# Shaping a minibinder against RuvC

The target is the crossover junction endodeoxyribonuclease RuvC.

Target sequence: MKIIGFDPGTIKMGYGVIEVQQSAIQLIDFGVLKAKPNLDLSKRLYLIYQQLINILNIHNPAELAVEHPFVDKNVKSAIAIGQAQSLVFLGSGEKDIPCKSYSPREVKINITGYGNSSKIQVENSVKMQLQVKDGLSFDSADAIAVALTHAQQIKINKIIG

Starting binder sequence: SPGLSPAQQAEGERQARAALARFRRLLARAGASEEKADQLVEVLGDSFRRALRVLTSREEIRGMVRRVNAAMDEAVRRVQ

Modelled complex:
């Protein structure tokens, strides 16, 4: 089954596409959806959404996963992440593809073993698990980490119920 | 060839076996059926084995063990 993970942002949104088979996970594609930072929010969201829908059409995934905002210190950042996250749920609704959200802590625990991992530690863990050589950004690494977290949750949920 | 020495590979495999044996005991204590316990051990054991093939250092082995132990502890909590 194919899963797309997203790292939401209104200027950059990371995505990662994995194929999950019984005992194997394969990285299919990854990248960053972009809008120019000097554009108004409405235009940035529109341009990112057009790119998001194109990715959904190209890959036709069975499920989506998205990181949700962490509401702790920076309210403006959390609001922006929530606005970008909504685009993923809108694409989920338009394409009738299920979507699950995950906290940054859940993703970090799954990928590195503890919740306060650095972005470098997450990137290195993704590179190693999927044997990625070049072209991986923090945004796409975070998105792949979200996809991997969802893949493991699916396997465990089927067993536990 | 793989990045781990034969001694490091053997150490990683011993740690994996010990962690999975502990996990099976904890699942049984938490009330999991033998079938669910076997399936959960297989899922996390496969994850261990895949990671060992691509690790390159003892620090990476320790990180992998920590990651898998956290997933195991969470699975035990959900069974309870």
């Amino acid at each position: 089954m194919k899963i797309i993970g997203f790292d939401p942002g209104t200027i950059k949104m990371g995505y990662g596409v994995i194929e999950v088979q019984q005992s194997a996970i394969q990285l299919i594609d990854f990248g960053v959806l972009k809008a120019k930072p000097n554009l108004d929010l409405s235009k940035r969201l529109y341009l990112i959404y057009q790119q998001l829908i194109n990715i959904l059409n190209i890959h036709n995934p069975a499920e989506l996963a998205v990181e949700h905002p962490f509401v702790d210190k920076n309210v403006k950042s959390a609001i922006a992440i929530g606005q970008a996250q909504s685009l993923v749920f809108l694409g989920s609704g338009e394409k009738d593809i299920p979507c699950k959200s995950y906290s940054p802590r859940e993703v970090k625990i799954n990928i590195t073993g503890y919740g306060n991992s650095s972005k470098i530690q997450v990137e290195n863990s993704v590179k190693m698990q999927l044997q990625v050589k070049d072209g991986l950004s923090f945004d796409s690494a975070d998105a792949i980490a979200v996809a991997l977290t969802h893949a493991q949750q699916i396997k465990i949920n089927k067993i536990i119920g | 060839s793989p990045g781990l020495s034969p001694a490091q590979q053997a150490e990683g495999e011993r740690q994996a076996r010990a962690a999975l044996a502990r996990f099976r005991r904890l699942l049984a204590r938490a009330g999991a059926s033998e079938e669910k316990a076997d399936q959960l051990v297989e899922v996390l054991g496969d994850s261990f084995r895949r990671a060992l093939r691509v690790l390159t250092s003892r620090e990476e082995i320790r990180g992998m063990v920590r990651r898998v132990n956290a997933a195991m502890d969470e699975a035990v909590r959900r069974v309870q």

All structures and outcomes here are computed from a structural model, so they are plausible but untested by experiment.

## Binder helices 2 and 3 and their connecting loop

What does L40F, a larger aromatic side chain in binder helix 2, do to the starting design?

Prediction: Modelled affinity falls. Neither version docks in a reliable position, so contacts cannot explain the loss. L40 stays.

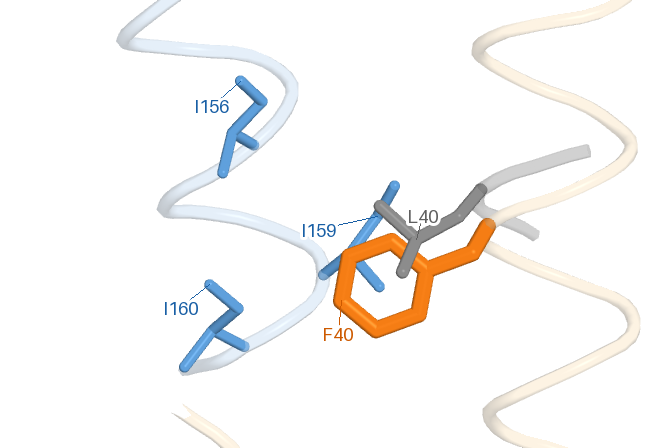
Binder L40F near target I156, I159 and I160, with the old side chain gray, the new one orange and target residues blue. Here and below, any dashes link polar atoms that lie close in one sampled model; the text counts only contacts that most of the models share.

How about V76R, which adds a positive charge to binder helix 3?

Prediction: This design is expected to bind more weakly. Its placement on RuvC is also uncertain, leaving the cause unknown, and the binder keeps V76.

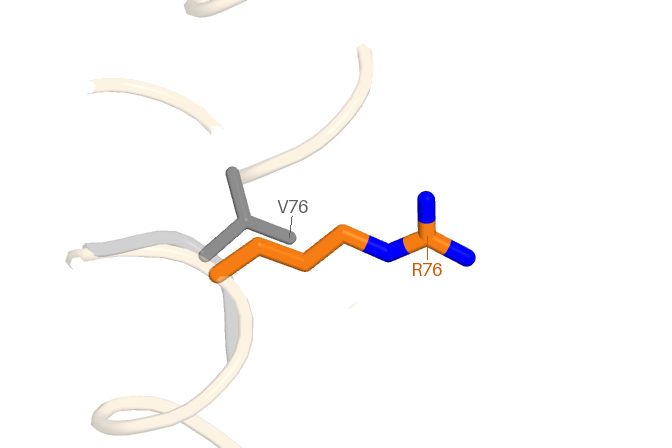
Binder V76R, with the old binder laid onto the new pose and no target residue close enough to draw.

Does the binder's connecting loop benefit from L55F?

Prediction: Computed affinity drops. Again there is no trustworthy complex to interpret, and the starting sequence remains the working design.

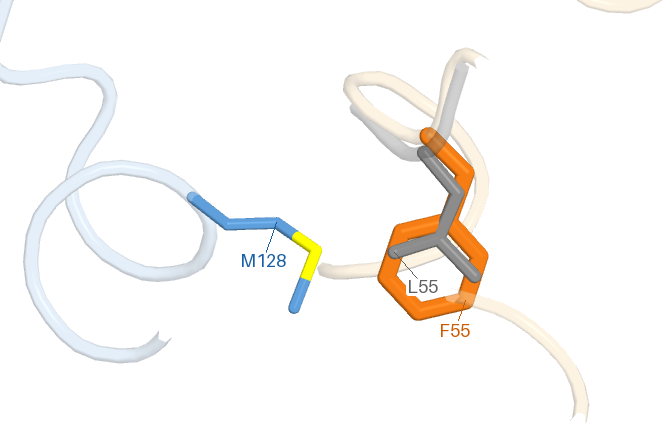
Binder L55F beside target M128.

What happens with R50N, a shorter, neutral side chain in binder helix 2?

Prediction: Predicted affinity rises, and the mutation enters the working design. The binder now settles into a defined position, with its N50 against target Q129. A compact amide may suit that polar neighbor, but without a reliable earlier pose we cannot say what arginine was doing.

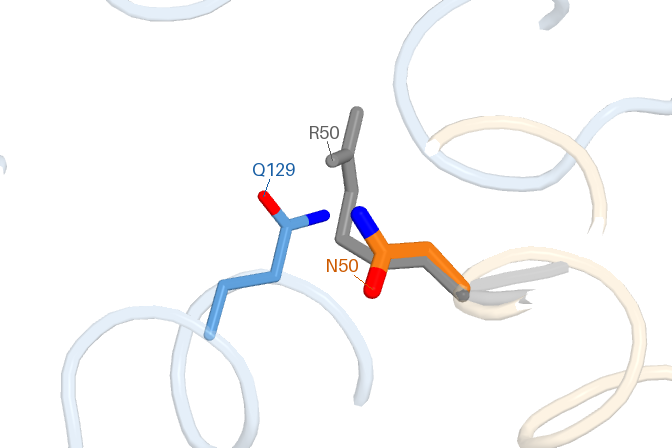
Binder R50N beside target Q129, with the old binder laid onto the new pose.

## Around target Y114 and the C-terminal helix

What follows when E60I replaces an acid in binder helix 3 with a hydrophobic side chain?

Prediction: Modelled affinity falls sharply. Binder E60 rests against target Y114 and hydrogen bonds to target Q121. Isoleucine cannot make that bond, which may be why the design no longer docks reliably. E60 is retained.

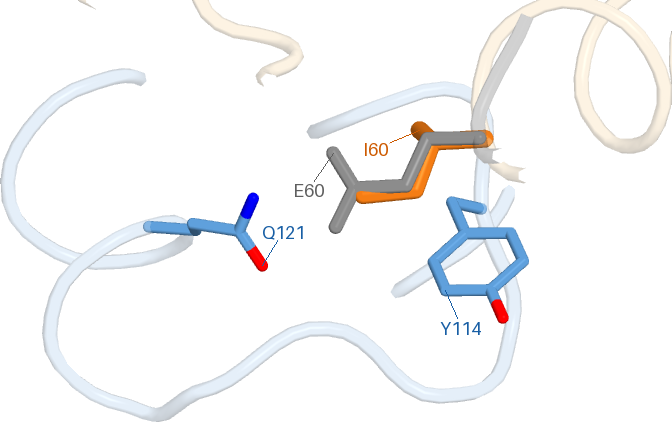
Binder E60I near target Y114 and Q121, with the variant laid onto the earlier pose.

How does binder helix 2 respond to K36W?

Prediction: The design is predicted to bind far more weakly, so K36 stays. The lysine lies along target I159 and hydrogen bonds to the backbone of target I160. With tryptophan the whole placement becomes uncertain, perhaps because a bulky, rigid ring fits poorly where a flexible chain lay.

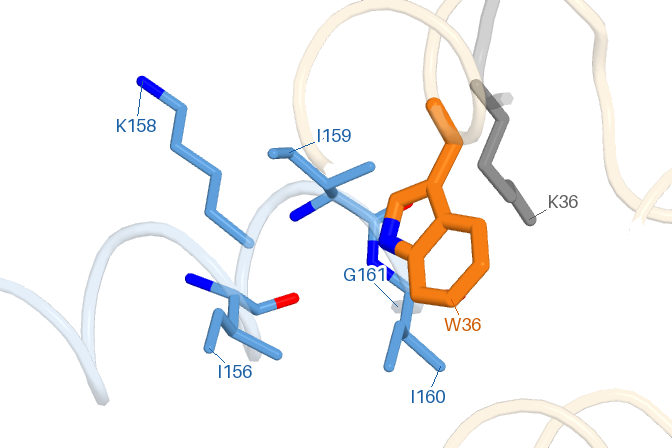
Binder K36W near target I156, I159 and I160, with the variant laid onto the earlier pose.

What about shortening a side chain at the end of binder helix 3 with R78S?

Prediction: Computed affinity drops steeply, and the mutation is set aside. Binder R78 hydrogen bonds to target N157 and leans on target I160, whereas the serine design has no dependable pose. Serine probably offers too little nonpolar surface to cover that isoleucine.

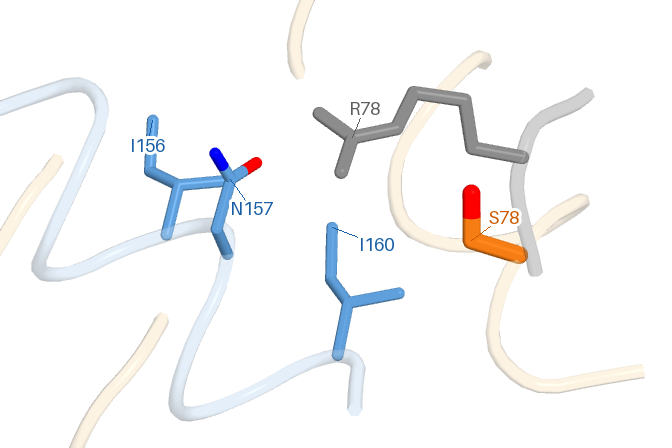
Binder R78S near target I156, N157 and I160.

One turn earlier in the same binder helix, what does A75V do?

Prediction: Tighter binding is predicted, and V75 is carried forward. Alanine only grazes target I160, while valine brushes both I156 and I160. Binder L40 loses its contact with target I160, but a little more cover over these hydrophobic residues may outweigh that.

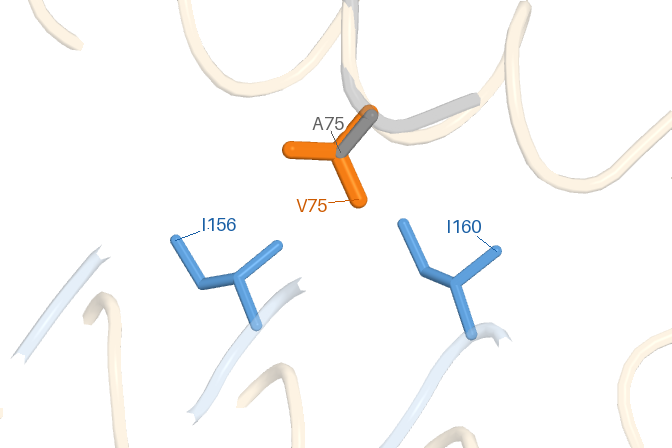
Binder A75V beside target I156 and I160.

## Around target R105 and the G113 loop

What is the effect of reversing a charge in binder helix 3 with R67D?

Prediction: Predicted affinity rises greatly, and D67 joins the working design. Like the arginine, the aspartate touches target I109, but it adds a salt bridge to target R105 and a hydrogen bond to the backbone of target G115. Binder V54, L55 and V68 also gain contacts with target M128, Y114 and G113, respectively. Pairing opposite charges probably helps seat this whole region.

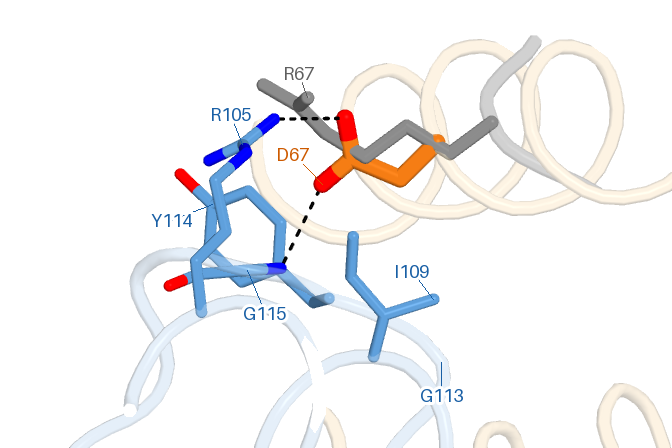
Binder R67D among target R105, I109, G113, Y114 and G115.

Does removing a methyl group from binder helix 2 with A51G matter?

Prediction: The design is expected to bind more tightly, so G51 is adopted. Alanine lightly touches target T112 and G113, while glycine only skims T112. Elsewhere, binder L44 now meets target I156. Having no side chain here may let the helix sit closer.

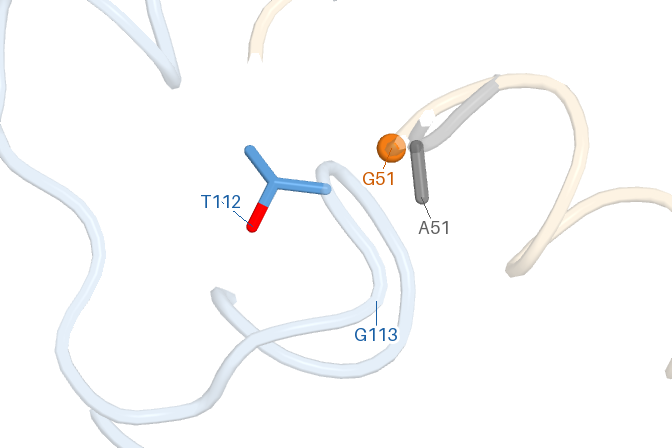
Binder A51G beside target T112 and G113.

## Along target I160, Q129 and G113

What if the binder takes a short, branched hydrophobic side chain through R78V?

Prediction: Modelled affinity is about the same, and R78 stays. Valine gives up the hydrogen bond to target N157 but still covers target I160, while binder S47 gains a hydrogen bond to target Q152. Set beside the serine result, this suggests that nonpolar contact matters most here, although serine was tried in an earlier working design.

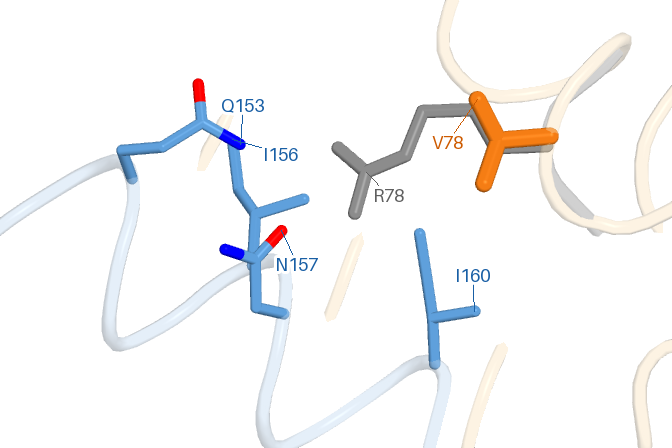
Binder R78V near target Q153, I156, N157 and I160.

How does a polar ring fare in binder helix 2, with N50H?

Prediction: Computed affinity hardly moves. Histidine keeps asparagine's contact with target Q129 and adds a hydrogen bond to it. Such a bond may gain little because it replaces bonds to water. The working design keeps N50.

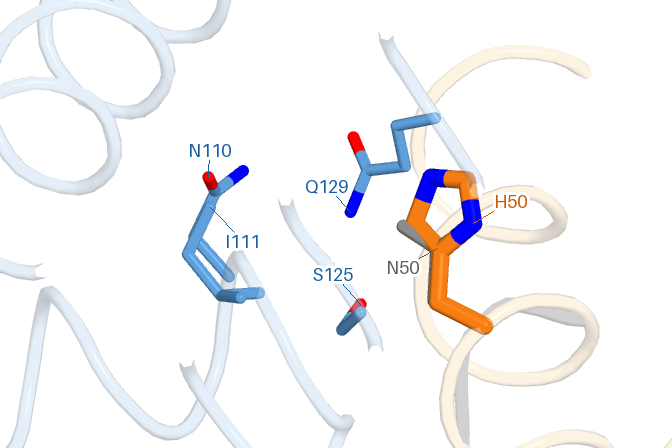
Binder N50H near target N110, I111, S125 and Q129.

What comes of removing a side chain from binder helix 3 with V68G?

Prediction: Predicted affinity holds steady, and V68 remains. Valine sits against target G113, which glycine scarcely reaches. Other shifts may compensate: binder S47 gains hydrogen bonds to target Q152 and the backbone of target N110, and binder R66 no longer lies near the similarly charged target R105.

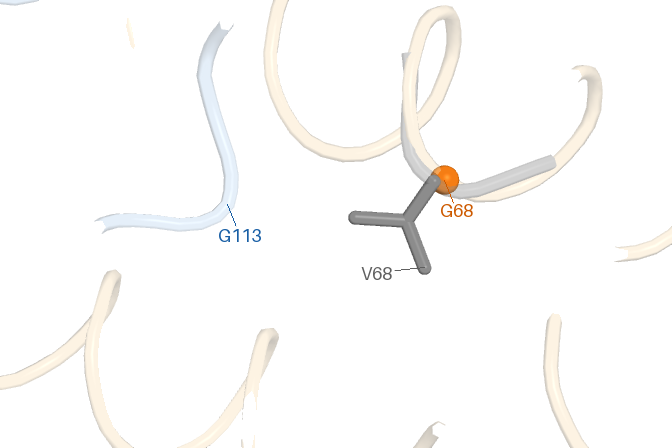
Binder V68G beside target G113.

What happens when N50R restores the binder's starting arginine?

Prediction: The design is expected to bind about as tightly, so N50 is kept. Arginine trades the contact with target Q129 for one with target I111, plus hydrogen bonds to target Q152 and the N110 backbone. Binder L44 leaves target I156, while binder R66 moves clear of target R105. Asparagine's earlier advantage therefore seems to depend on the rest of the binder.

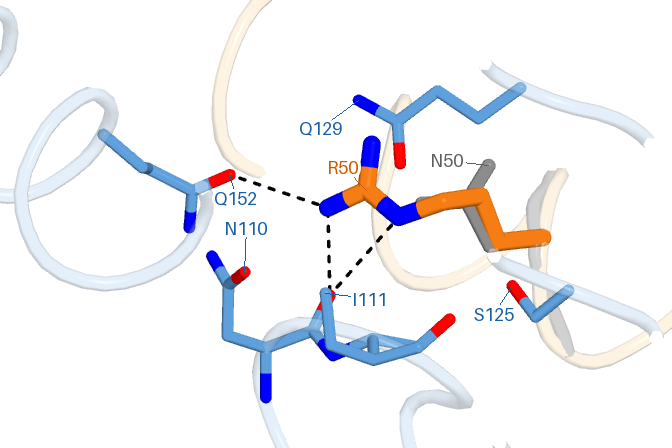
Binder N50R among target N110, I111, S125, Q129 and Q152.

## Facing target T112, Y114 and I159

What does a branched side chain do in binder helix 2, with G51T?

Prediction: Modelled affinity falls, and G51 stays. Threonine presses on target T112 and G113, where glycine only brushes T112. However, binder V43 and L44 lose target I156, and binder L55 loses target Y114. The added bulk seems to prop the surfaces apart, consistent with glycine also outperforming alanine.

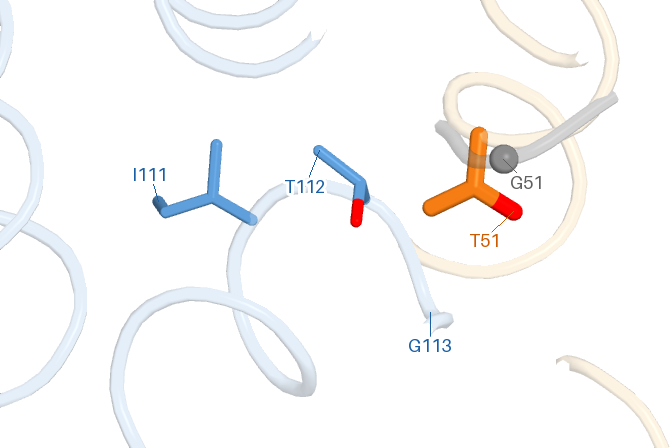
Binder G51T near target I111, T112 and G113.

And G63W, which puts a large ring on binder helix 3?

Prediction: Computed affinity is essentially unchanged. Tryptophan lies against target Y114, which glycine hardly touches. The contacts do not explain why this extra packing brings no gain, and the binder keeps G63.

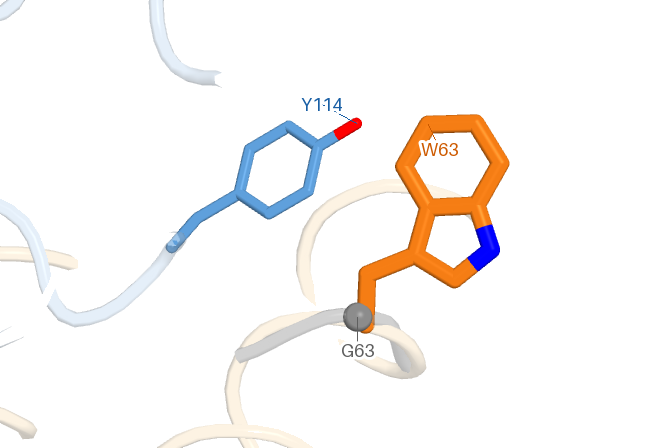
Binder G63W beside target Y114.

What results when K36I removes a charge from binder helix 2?

Prediction: Similar affinity is predicted, and K36 is retained. Isoleucine preserves the contact with target I159 but loses the hydrogen bond to the target I160 backbone, and binder L44 slips off target I156. That bond appears dispensable in this design, so the earlier loss with tryptophan more likely reflects size or shape.

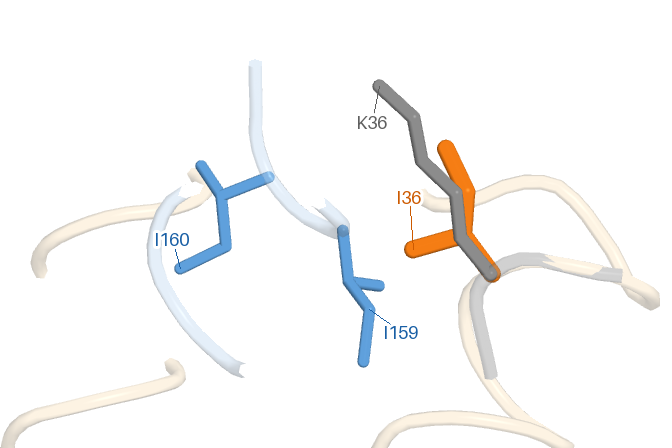
Binder K36I beside target I159 and I160.

## What RuvC wants from a binder

The best design overall carries R50N, A51G, R67D and A75V. It has a confidently modelled interface and is predicted to bind far more tightly than the start.

Final binder sequence: SPGLSPAQQAEGERQARAALARFRRLLARAGASEEKADQLVEVLGDSFRNGLRVLTSREEIRGMVRDVNAAMDEVVRRVQ

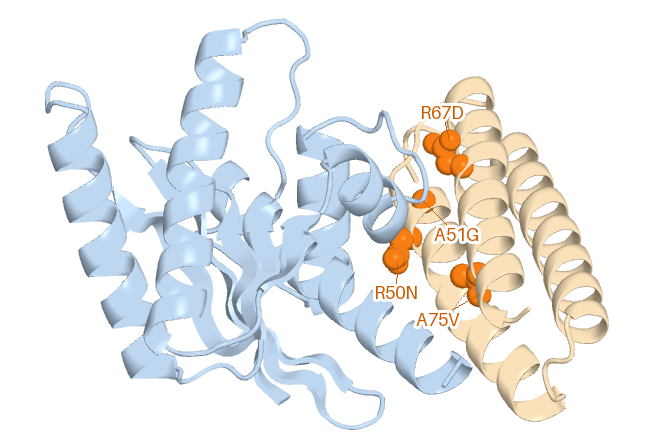
The final complex, with the target pale blue, the binder pale orange and side chains that differ from the start as orange spheres.

Around the target's G113 loop, the predictions favor acidic side chains and a close fit: aspartate at binder position 67 for target R105 and G115, glutamate at binder position 60 for target Y114 and Q121, and glycine at binder position 51. Binder V54, L55 and M64 supply nonpolar packing nearby.

Along target I156, I159 and I160, they favor aliphatic surface, provided by binder L40, V43, L44, V75 and V79. Binder position 36 accepts lysine or isoleucine, and position 78 arginine or valine. Once the rest of the interface is in place, binder position 50 tolerates asparagine, histidine or arginine.

The predictions argue against tryptophan at binder position 36, threonine at 51, isoleucine at 60, arginine at 67 and serine at 78. Phenylalanine at 40 or 55 and arginine at 76 are also disfavored, though they were tried only in the uncertainly docked starting design.